The target is the PRC barrel domain of ribosome maturation factor RimM from Moorella thermoacetica: EGHYYIYQLLGSRVYTTGGEFLGILRDILATGANDVYVVRNEDAGEILIPALKTVVRQVDLARKEIRVELPPGL

The starting binder is a 122-residue nanobody: QVQLVETGGGLVQPGGSLRLSCTASGFTIINSIMYWVRQAPGKGLEWLSGIIVAVDYKSYARSVKGRFTISRDNAKNTLYLQMNSLQPDDTAVYFCVKVNDDADDYDSPLYWGQGTQVTVSS

A model of the two together, with the target as the first chain:
Amino acid sequence: EGHYYIYQLLGSRVYTTGGEFLGILRDILATGANDVYVVRNEDAGEILIPALKTVVRQVDLARKEIRVELPPGL
Amino acid sequence: QVQLVETGGGLVQPGGSLRLSCTASGFTIINSIMYWVRQAPGKGLEWLSGIIVAVDYKSYARSVKGRFTISRDNAKNTLYLQMNSLQPDDTAVYFCVKVNDDADDYDSPLYWGQGTQVTVSS
């Protein structure tokens, strides 16, 4: 339930729940307790997003989109 | 009890440098994901840099890449941000942040320090 293979997620467009585009999911790194999404944007650089239930709000595999809830500006 | 204490802020002239420190207690940074985030007056939060400490994977926002360097000293349980070529628009409160790796639906995903003020002005 909510389990995804890495190949299903890589290349997804990542947005905040407010609609701000953060970048493209380029890598998923294991850290023991939770995975980390490496999200790259050619204009904004790179950001690390923890794959927590309180952060990753929606995964749409058909549209290749992920919605995350982060503090504004992150 | 997770605690993060930032130090090293202050007043600096344009073009100057500062090194911020974040001393952690209640957990070991070795197994953690840590960030630096800032908030300029009247603005939202800005993610600056992050590190996955166990594998020494470092990442930077474009606005600071090449000027800021994240590092740590595991023996001192301390995270650092070396800030060079500071400009007035780097003026902000700077926060050290730890990812809460055991958060449930009601807990915040991040633990925050209290912040340290950096002011870049003539």

Residues are numbered sequentially along each chain, not by an antibody scheme. Every structure and every statement about binding here comes from computation, not measurement.

The site combines hydrophobic strand residues (L29, V36, L48, P50) with neighbouring loops. The binder's I33, Y35, I52, Y57 and V99 cover this patch, while its Y57, S59 and Y60 hydrogen-bond to target E46. CDR3 reaches target A33, V55 and P71.

The first variant combines G50L in CDR2 with D105S in CDR3, and the predicted effect is neutral. Binder position 50 trades a marginal contact with target L48 for one with L74, and serine, like aspartate, only grazes target K53 and T54. The binder sits differently, but neither side chain finds a firm partner.

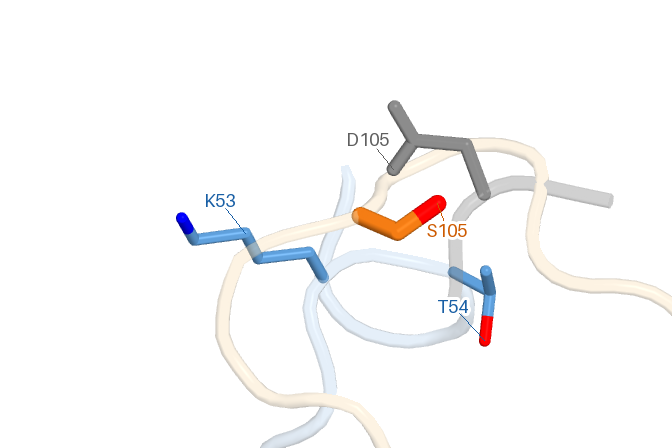
D105S beside target K53 and T54, with the old side chain gray, the new one orange and target residues blue. These views use one predicted model apiece and draw its polar contacts as dashes; a bond that most other predictions lack is treated as absent in the text.

Combining G50L with S59R and A103T also has a neutral predicted effect, so the starting design stays. Binder S59 hydrogen-bonds to target E46 and rests on L48, whereas arginine, in a changed pose, merely brushes I47 and L74. Binder positions 50 and 103 remain peripheral. The contacts do not explain why the lost bond costs so little.

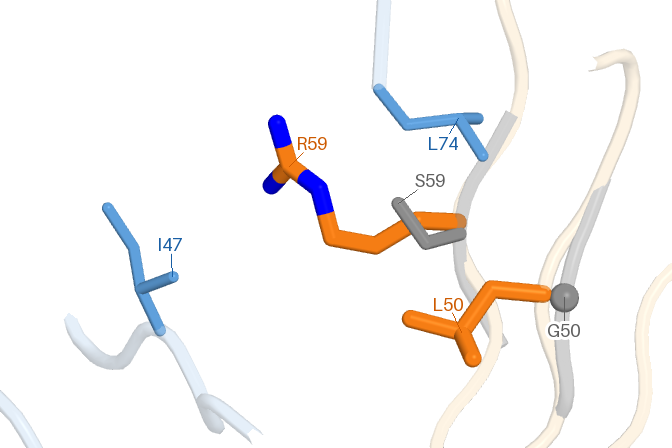
S59R and G50L near target I47 and L74, with the old binder laid onto the new pose.

I33L, alone in CDR1, has a large positive predicted effect. Isoleucine meets only target V36, while leucine also reaches L48 and P50. Moving the branch one carbon farther from the backbone probably lets the same volume fit the patch better. Elsewhere, binder D101 gains a backbone hydrogen bond to target N34, and binder D105 a salt bridge with target R57. This becomes the best design so far.

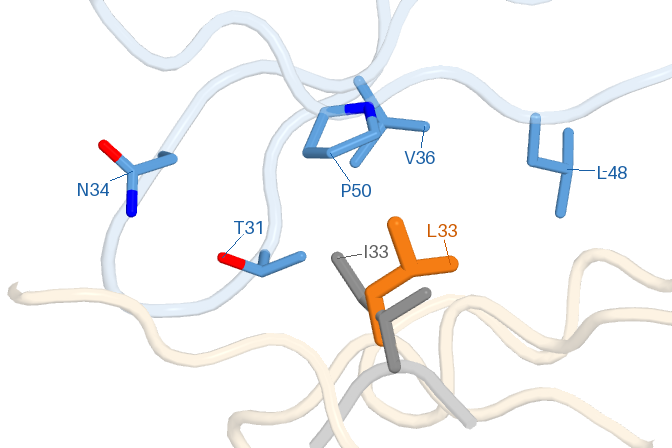
I33L among target T31, N34, V36, L48 and P50.

For N31D, I52A and P109L together, the predicted effect is neutral, and none is kept. Alanine gives up binder I52's packing against target L29, T31 and V36, and position 31 loses its already faint contacts. Position 109 moves from target P71 to V55. New packing, including binder V53 on target T31, may offset the losses.

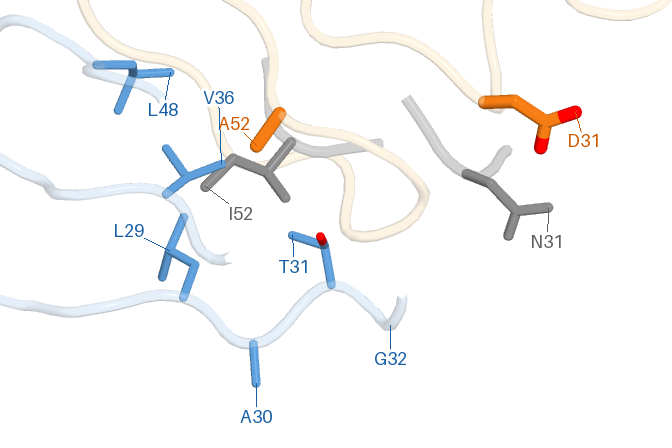
I52A and N31D with target L29, A30, T31, G32, V36 and L48.

The predicted effect of P109D alone is slightly negative. Aspartate retains target P71, adds L52 and hydrogen-bonds to T54. However, binder D101 loses its bond to target N34 and binder D105 its salt bridge, so changes along CDR3 may outweigh the local gain.

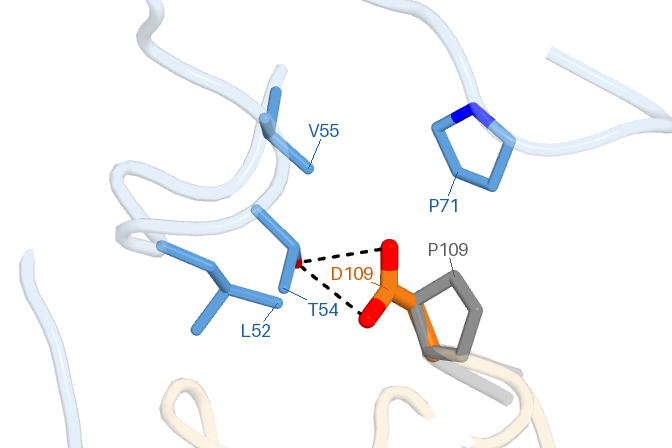
P109D beside target L52, T54, V55 and P71.

Pairing D105L with L110T gives a negative predicted effect. Leucine cannot form the salt bridge to target R57, and the smaller, more polar threonine scarcely reaches target P71. The backbone bond to target N34 also disappears. Any of these losses could contribute.

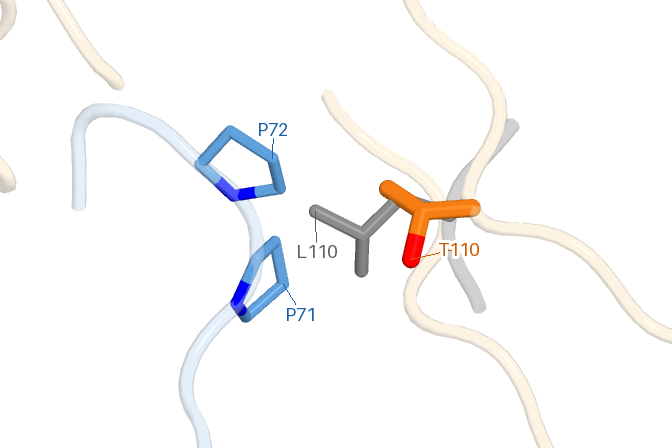
L110T next to target P71 and P72.

With S32L and N100M, the predicted effect is strongly negative. The original binder residues only skim target T31 and L52, respectively, and the variant cannot be placed reliably. These polar residues may help shape their loops, but the contacts reveal no cause.

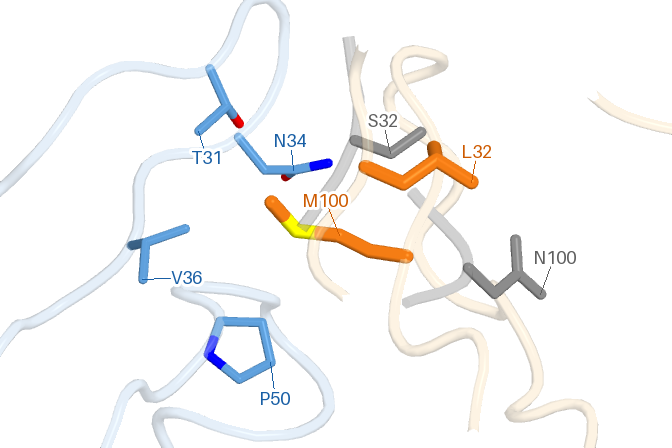
N100M and S32L with target T31, N34, V36 and P50.

Three CDR3 substitutions, Y106P, P109D and L110Y, together have a positive predicted effect. Aspartate again hydrogen-bonds to target T54, tyrosine takes over the packing on target P71, and position 106 has no stable contact before or after. Since P109D alone is slightly unfavorable, the gain seems to need one or both companions: aromatic rings stack well on proline, and P106 may stiffen the binder's loop. All three join I33L in the best design so far, despite loss of the D105 salt bridge.

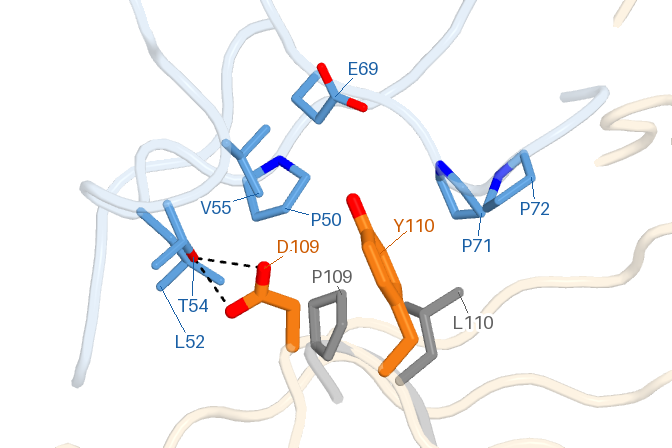
L110Y and P109D with target P50, L52, T54, V55, E69, P71 and P72.

Reverting two positions, L33I and P106Y, while adding Y110D has a strongly negative predicted effect. No trustworthy pose emerges. The variant removes the leucine spanning target V36, L48 and P50 and puts a charge where tyrosine lay against P71. Both are plausible causes, though the three substitutions cannot be separated.

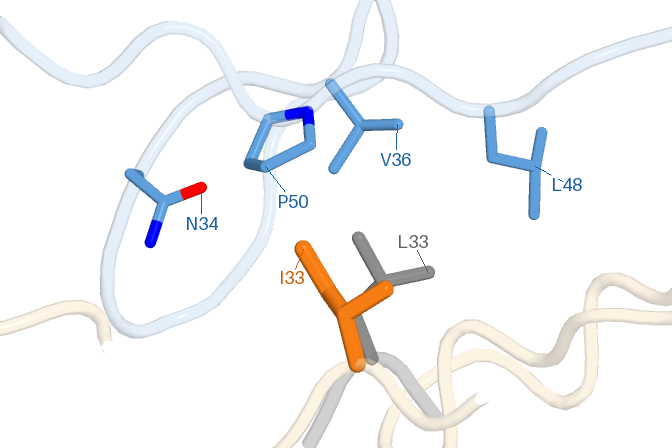
L33I among target N34, V36, L48 and P50.

D101L with D109Y produces a large positive predicted effect. Where binder D101 meets only target A33, leucine lies against T31, V36 and P50, and its backbone hydrogen-bonds to N34. Binder Y109 preserves hydrogen bonding to target T54, now including its backbone, and packs against L52 and V55. Replacing two carboxylates with larger, uncharged side chains probably suits this mostly nonpolar surface. Both enter the best design so far.

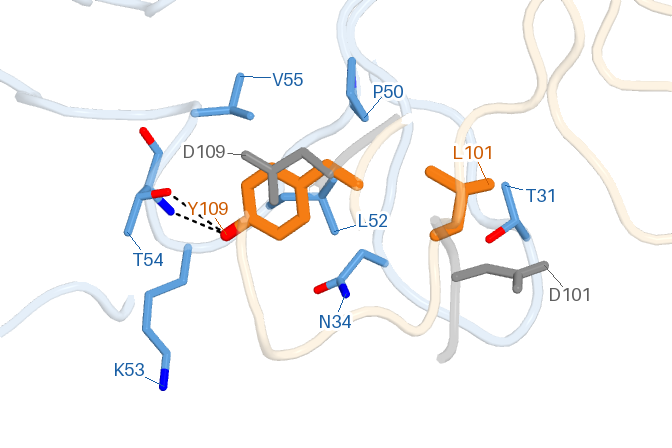
D101L and D109Y with target T31, N34, P50, L52, K53, T54 and V55.

At the same positions, L101E and Y109L are neutral in predicted effect and are not kept. Glutamate contacts only target A33, and leucine holds target V55 without bonding to T54. Gains in CDR2 may compensate: binder I52 adds target T31 and L48, and binder Y57 hydrogen-bonds to target R40. An acidic residue at 101 can therefore be tolerated.

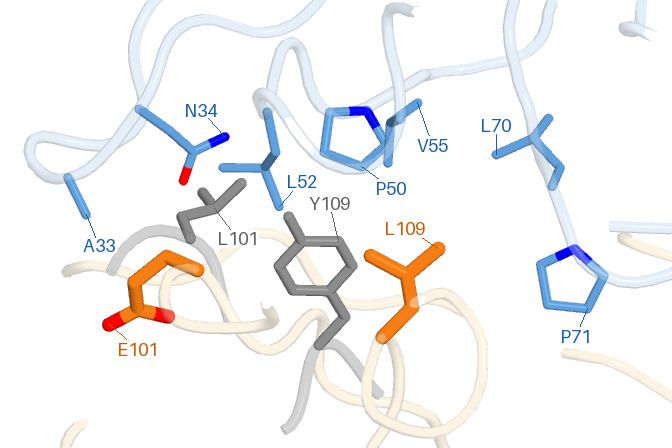
L101E and Y109L with target A33, N34, P50, L52, V55, L70 and P71.

A103V has a negative predicted effect. Either side chain only grazes target L52, but binder L101 loses its backbone-to-backbone bond with target N34, and binder Y109 its bond to the backbone of target T54. The β-branched valine may alter the loop's shape.

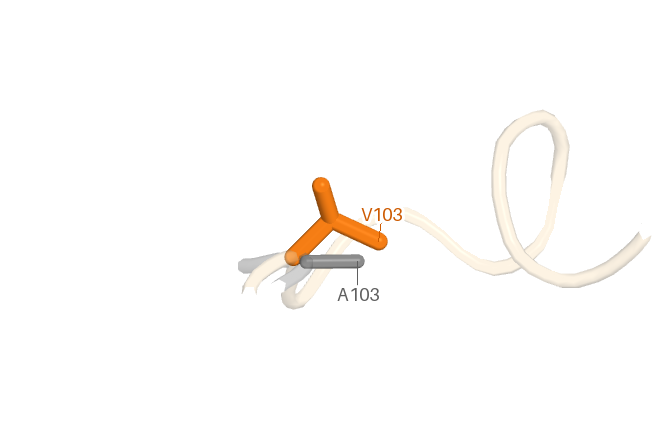
A103V, with no target residue close enough to be drawn.

For L101A with D102R, the predicted effect is strongly negative. Alanine loses leucine's packing on target T31, V36 and P50, along with the bonds to N34, and arginine finds no lasting partner. Since glutamate at 101 gives up the same contacts in a neutral variant, that loss alone may not explain the result. The charge reversal at 102 could also matter.

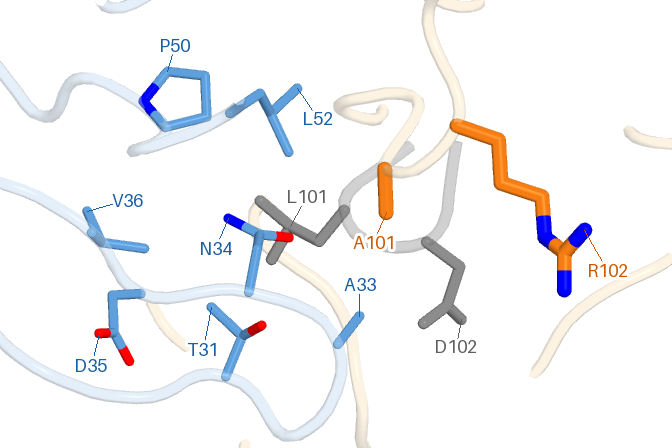
L101A and D102R with target T31, A33, N34, D35, V36, P50 and L52.

G50M combined with V99Y has a strongly negative predicted effect, leaving no reliable pose. Binder V99 sits against target P50, where tyrosine may be too bulky. Methionine could also crowd target L48, although leucine at binder position 50 is tolerated in earlier variants with changed poses.

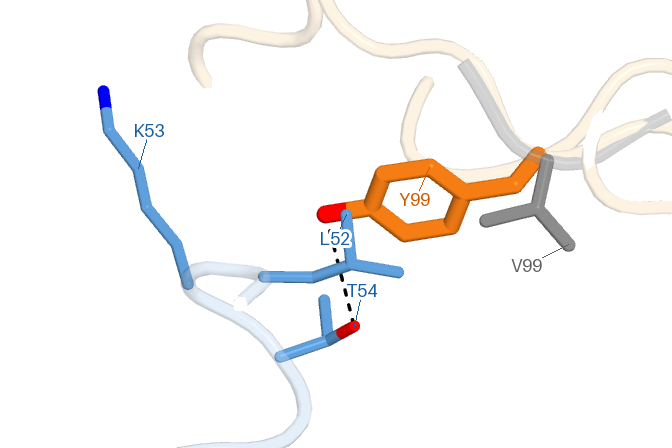
V99Y near target L52, K53 and T54, with the old binder laid onto the new pose.

The best design overall carries I33L, D101L, Y106P, P109Y and L110Y, has a confidently modelled interface, and is predicted to bind far better than the start: QVQLVETGGGLVQPGGSLRLSCTASGFTIINSLMYWVRQAPGKGLEWLSGIIVAVDYKSYARSVKGRFTISRDNAKNTLYLQMNSLQPDDTAVYFCVKVNLDADDPDSYYYWGQGTQVTVSS

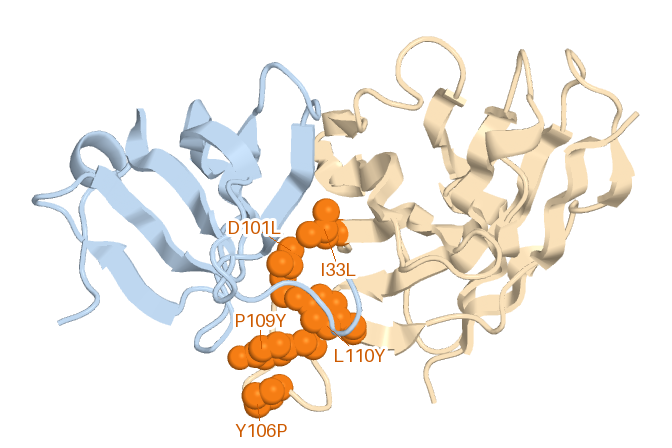
The final complex, with the target pale blue, the binder pale orange and side chains that differ from the start as orange spheres.

The predictions favor a binder that covers target V36, L48 and P50 with well-fitted hydrophobic side chains. Leucine at binder position 33 is the clearest case, supported by Y35 and a compact V99. Binder W47, Y57, S59, Y60 and R62 hold target E46 and its neighbours in both the starting and final designs, through packing and hydrogen bonds.

In CDR3, the predictions favor leucine at 101, proline at 106, a tyrosine at 109 that both packs and bonds to target T54, and a tyrosine at 110 against target P71. These gains arise in combinations, and E101 with L109 does about as well. The changes to avoid are valine at binder position 103 and, judging from combined substitutions, small polar or charged residues at 110, alanine at 101 with arginine at 102, and added bulk at 32, 99 and 100.